Target, Enhancer of rudimentary homolog from Tieghemiomyces parasiticus: MGNHTILLVQPKDSSTRTYYDFANVSLMCEAITAMYERRLKKLNPRSEHINYHIDDLRKFIDNFSDISALVFNAQTVSYLPHDREWIKNSIYNHLKRLAQK

Starting antibody Fv: VH: EVQLVESGGSVVQPGRALRLSCAASGITLGDYAMYWVRQAPGKGLEWLGVIYGGSGSIYYADSVKGRFTISRDNSKNTLYLQMNSLRIEDTAVYYCAKSPSGRKVDFGGMEVWGQGTTVTVSS VL: QSVLTQPRSVSGSPGQSVTISCTGTSSDGVYIDFVSWYQQHPGKAPKFMIYDVSKRASGVPDRFSGSKSGNTASLIISGLQAEDEADYYCSSLTPSGKSVFGGGTQLTVL

The site combines a target loop, I50 to H53, with helical residues including E37, I54, D56, Y92, L95, K96 and A99. At the start, heavy-chain CDR-H1 and CDR-H2 meet the target around N51, with CDR-H2 extending to D56. CDR-H3 pairs with the backbone of the target loop and, with light-chain CDR-L1, covers the target helix bearing Y92. Numbering is sequential along each chain. All structures and binding effects here are computed, and however plausible, none has been measured.

What heavy-chain Y52Q/Y59D does, in the prediction, is reduce binding. Heavy-chain Y52 lies against target N51, Y52 and H53, whereas glutamine touches target H53 and D56 and hydrogen-bonds to the H53 backbone. At heavy-chain 59, aspartate gives up the tyrosine's contact with target H53 and hydrogen bond to D56. It gains a salt bridge to target K59 but sits near D55. Repulsion and lost aromatic packing could both contribute, and the starting design stays.

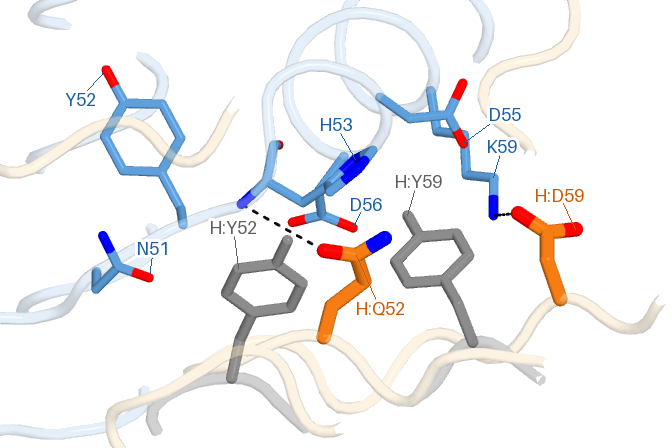
Heavy-chain Y52Q/Y59D near target N51, Y52, H53, D55, D56 and K59, with old side chains gray, new ones orange and target residues blue. Dashes in these pictures mark polar contacts in a single prediction; the discussion ignores those that don't recur across predictions.

Assuming the binder acquires heavy-chain K104M, the complex is expected to be about as stable as before. This CDR-H3 lysine forms a salt bridge with target E37. Methionine instead nestles against target E37, L40, K41, I50 and Y52, keeping the main-chain hydrogen bond to Y52. Nonpolar contact seems to make up for the lost charge pair. The substitution is not carried forward.

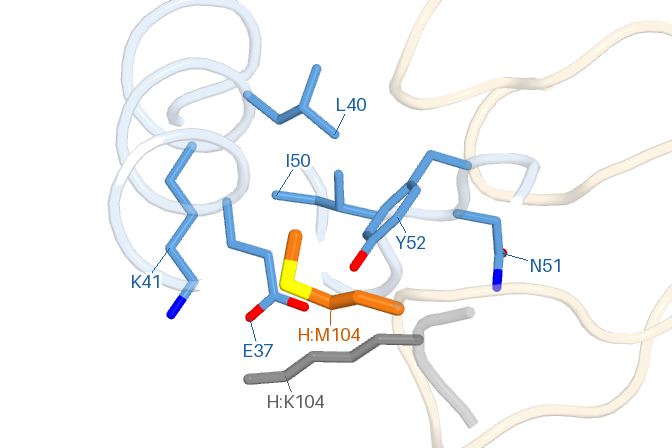
Heavy-chain K104M among target E37, L40, K41, I50 and Y52.

Against the best design so far, heavy-chain G53Q is predicted to make a better binder. The CDR-H2 glycine offers only its backbone, which hydrogen-bonds to target N51. Glutamine keeps that bond and reaches target S47 with its amide, while heavy-chain K104 gains contact with target I50. Adding a polar side chain without sacrificing the backbone interaction probably explains the gain. This mutant becomes the best design so far.

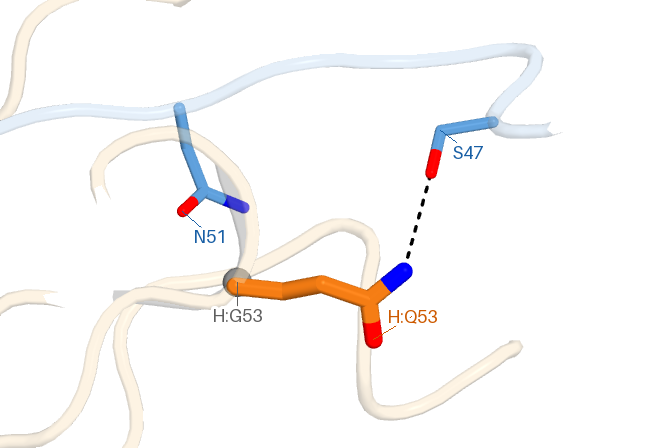
Heavy-chain G53Q beside target S47 and N51.

The binder bearing heavy-chain D31E/Y52T is modelled to engage the target far more tightly than the best design so far. In CDR-H1, D31 touches target H49 and bonds through its backbone to N51, while glutamate only grazes N51. In CDR-H2, threonine trades the tyrosine's broad contact with the target loop for a fit against H53 and D56, hydrogen-bonding to D56.

Heavy-chain Q53 now lies against target N51 and Y52, and its side chain takes over from its backbone in bonding to N51. The smaller threonine may let CDR-H2 settle more closely, though the shares of the two substitutions cannot be separated. Both are carried forward with G53Q.

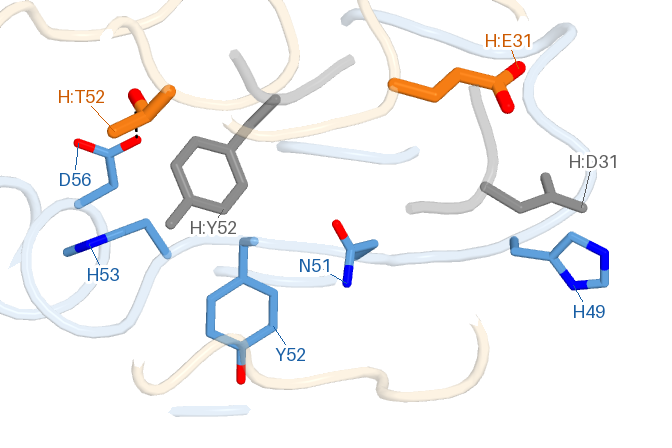
Heavy-chain D31E/Y52T with target H49, N51, Y52, H53 and D56.

Swapped into the best design so far, heavy-chain D106M severely impairs predicted binding. The local contacts do not explain this, since methionine, like aspartate, pairs with the backbone of target Y52 and I54 and rests on H53. Further away, heavy-chain Q53 loses its hydrogen bonds to target N51 and H53, and heavy-chain S57 its bond to target K59. Aspartate may help hold the binding loops in position, and it stays.

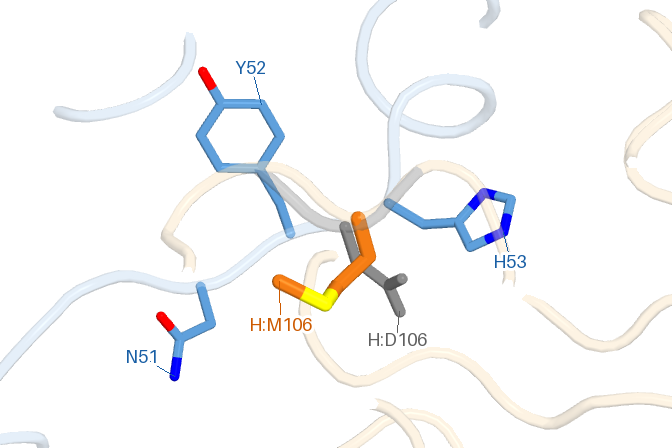
Heavy-chain D106M beside target N51, Y52 and H53.

With heavy-chain K104A and light-chain G97D together, predicted affinity sinks far below that of the best design so far. No reliable complex emerges, so only the old contacts can be read. Alanine is too short to supply either the lysine's salt bridge to target E37 or the packing that methionine offered. Light-chain G97, in CDR-L3, bonds through its backbone to target D55, so aspartate could bring like charges together. Either might be responsible, and neither is kept.

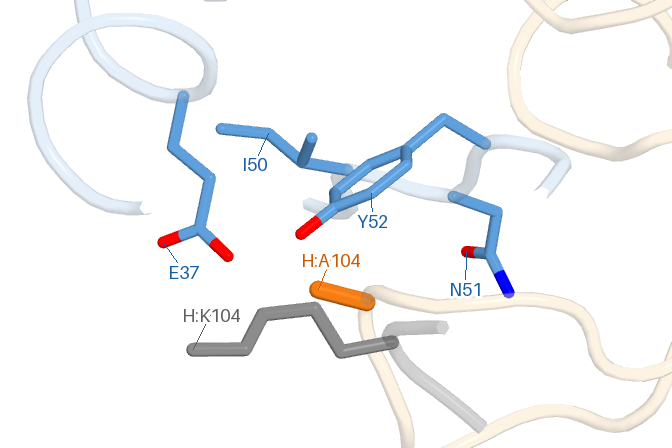
Heavy-chain K104A with target E37, I50, N51 and Y52.

What heavy-chain D106F and light-chain F34Y do together is sharply reduce predicted binding. The mutant cannot be placed on the target with any certainty. It puts a bulky ring where heavy-chain D106 runs along the target loop, and adds a hydroxyl to the CDR-L1 ring that covers target Y92, K96 and A99. Crowding is possible at either place, and the pair is dropped.

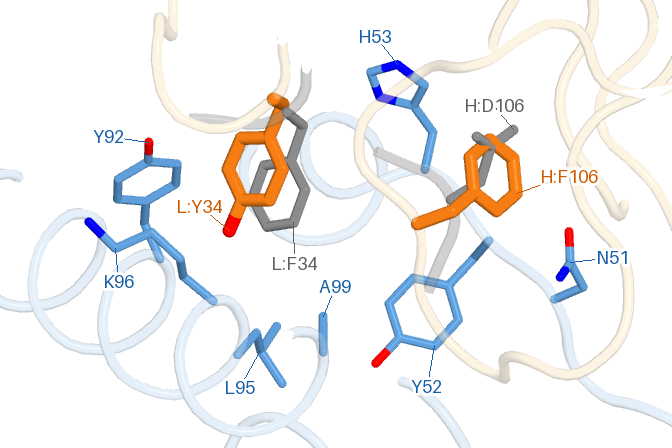
Heavy-chain D106F and light-chain F34Y near target Y52, H53, Y92, K96 and A99.

If the binder takes on heavy-chain F107M and light-chain F34Y, the complex is expected to be much less stable. F107, in CDR-H3, spans target I54, Y92 and L95, but methionine reaches only I54. The light-chain tyrosine keeps target K96 and A99 and loses Y92. With both positions withdrawn from target Y92, thinner hydrophobic packing is a likely cause. Both phenylalanines stay.

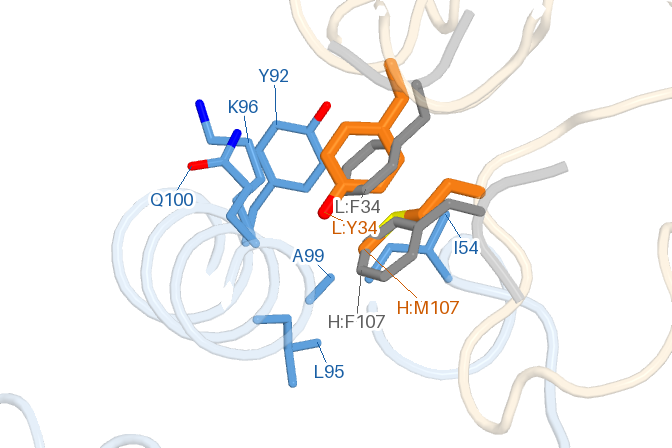
Heavy-chain F107M and light-chain F34Y facing target I54, Y92, L95, K96 and A99.

Compared with the best design so far, heavy-chain T52N is predicted to leave a far poorer binder. Asparagine still touches target H53 but loses the threonine's packing and hydrogen bond with D56. Heavy-chain Y59 switches its bond from target D56 to D55, and the backbones of heavy-chain R103 and K104 let go of target N51. Polarity alone appears insufficient here, with threonine's short, branched shape better placed to meet the carboxylate. Threonine is retained.

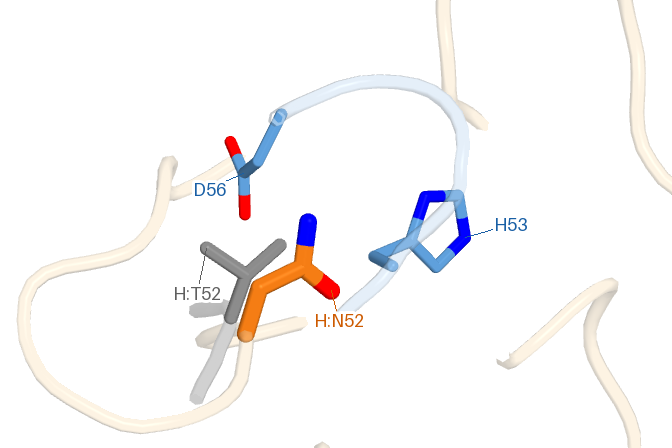
Heavy-chain T52N next to target H53 and D56.

The binder carrying heavy-chain T52S/F107W is computed to hold the target much less tightly than the best design so far. Serine keeps the hydrogen bond to target D56 but, lacking threonine's methyl group, no longer packs against H53 or D56. Tryptophan keeps target I54, Y92 and L95 and adds K96. Meanwhile, heavy-chain Q53 loses its hydrogen bonds to target N51 and H53 and its contact with Y52. A looser CDR-H2 or a displacement by the larger ring could be the cause, and neither substitution is adopted.

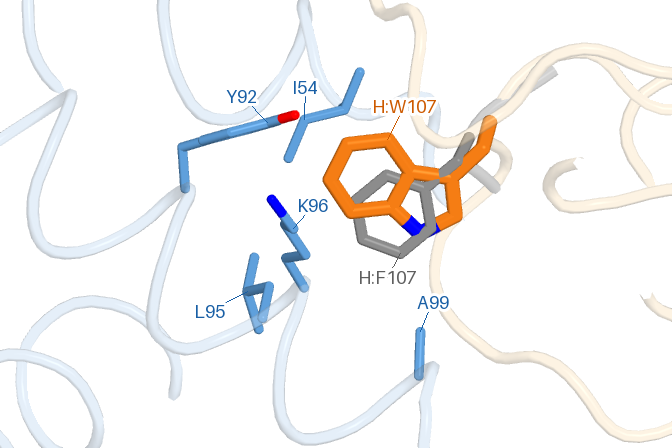
Heavy-chain F107W against target I54, Y92, L95, K96 and A99.

Introduced alone into the best design so far, light-chain F34Y greatly weakens predicted binding. Tyrosine stays on target Y92 and K96 and gains a hydrogen bond to the K96 backbone, but loses A99. Heavy-chain F107 also parts from target Y92, and light-chain G97 from target D55. The hydroxyl seems to disturb the fit by more than its bond repays. This substitution could by itself account for the losses in both earlier mutants containing it, and it is set aside.

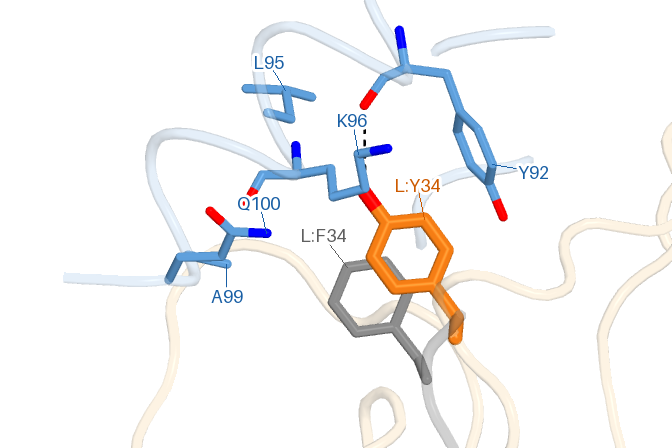
Light-chain F34Y beside target Y92, L95, K96 and A99.

The heavy-chain F107L mutant's predicted affinity falls well below that of the best design so far. Leucine retains target I54 but misses Y92 and L95, and heavy-chain Q53 again loses its hold on the target loop. Although hydrophobic, leucine apparently lacks the reach and flat face needed to bridge these residues. Phenylalanine remains.

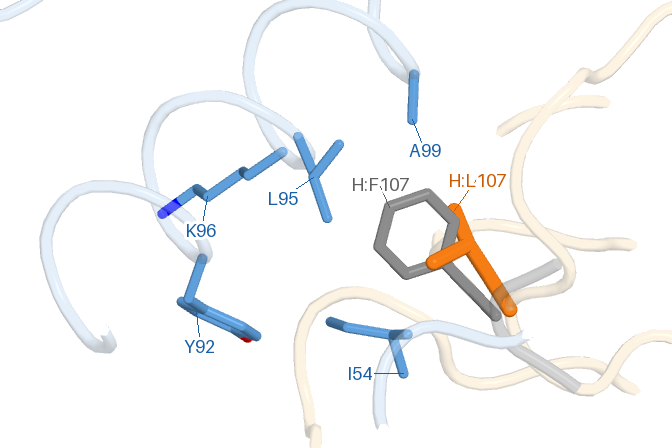
Heavy-chain F107L facing target I54, Y92 and L95.

What heavy-chain T52S/S57R does is cut predicted binding steeply. There is no trustworthy bound arrangement to inspect. In the best design so far, heavy-chain S57 hydrogen-bonds to target D56 and K59, its hydroxyl able both to donate and to accept. Arginine might suit the acid, but it is much longer and could repel the lysine. Because heavy-chain 52 also loses its methyl group, the cause stays unresolved, and the mutant is discarded.

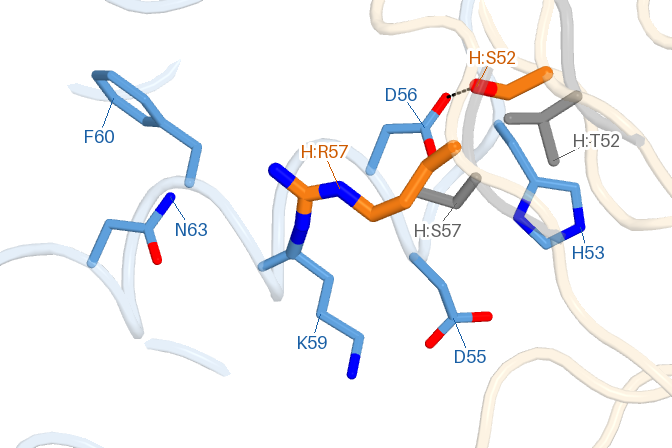
Heavy-chain T52S/S57R near target H53, D55, D56 and K59.

Should the binder acquire heavy-chain S57G, the modelled complex becomes far less stable. Glycine bonds to target D56 through its backbone but has nothing to offer K59, and the heavy-chain K104 backbone loses its bond to target N51. This supports a role for the serine hydroxyl, though glycine may also make CDR-H2 more flexible. Serine is kept.

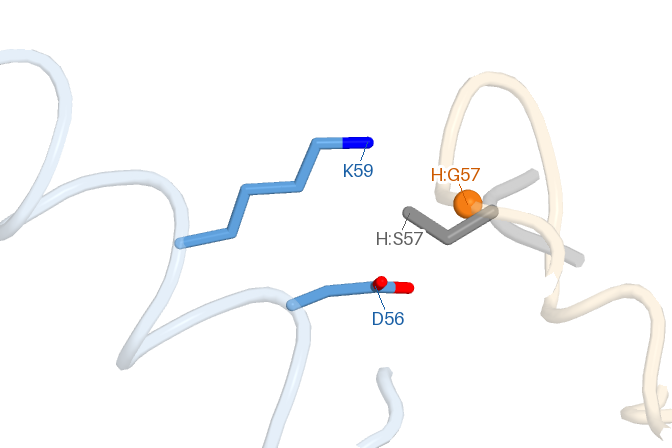
Heavy-chain S57G with target D56 and K59.

Against the best design so far, heavy-chain F107V is predicted to give a much poorer binder. Like leucine and methionine, valine touches only target I54, giving up Y92 and L95. Light-chain F34 picks up target L95, evidently without compensating. The pattern suggests that this patch needs an aromatic ring to span it, and valine is not kept.

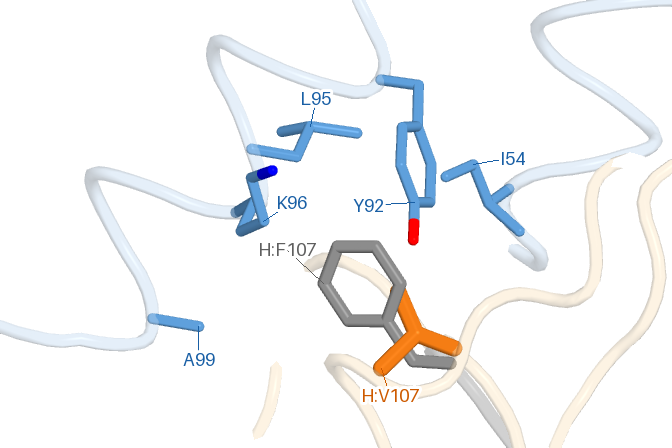
Heavy-chain F107V facing target I54, Y92 and L95.

The best design overall carries heavy-chain D31E/Y52T/G53Q and is predicted to bind far better than the start, with a confidently modelled interface.

Final sequence: VH: EVQLVESGGSVVQPGRALRLSCAASGITLGEYAMYWVRQAPGKGLEWLGVITQGSGSIYYADSVKGRFTISRDNSKNTLYLQMNSLRIEDTAVYYCAKSPSGRKVDFGGMEVWGQGTTVTVSS VL: QSVLTQPRSVSGSPGQSVTISCTGTSSDGVYIDFVSWYQQHPGKAPKFMIYDVSKRASGVPDRFSGSKSGNTASLIISGLQAEDEADYYCSSLTPSGKSVFGGGTQLTVL

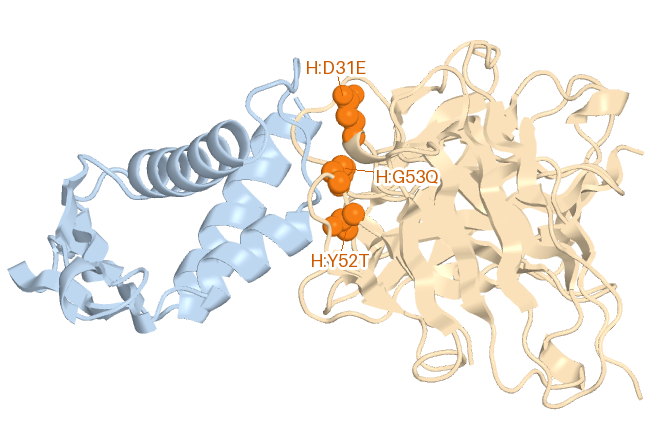
The final complex, with the target pale blue, the binder pale orange and side chains that differ from the start as orange spheres.

The predictions favor compact polar side chains around target D56 and K59: threonine at heavy-chain 52 and serine at 57, with heavy-chain Y59 also bonding to D56. At heavy-chain 53 they favor glutamine, whose amide reaches target N51. CDR-H3 pairs with the target's backbone at Y52 and I54, and aspartate is preferred at heavy-chain 106, for reasons the contacts leave unclear. Heavy-chain 104 seems to suit a long side chain near target E37 and I50, with methionine matching lysine in the starting design.

Over target I54, Y92, L95, K96 and A99, the predictions favor phenylalanine at both heavy-chain 107 and light-chain 34, beside the untested salt bridge from light-chain D33 to target K96. They disfavor aliphatic residues at heavy-chain 107, tyrosine at light-chain 34, and asparagine, glycine and methionine at heavy-chain 52, 57 and 106 respectively. Acids near target D55 and tryptophan at heavy-chain 107 also call for caution, though these appear only alongside other substitutions.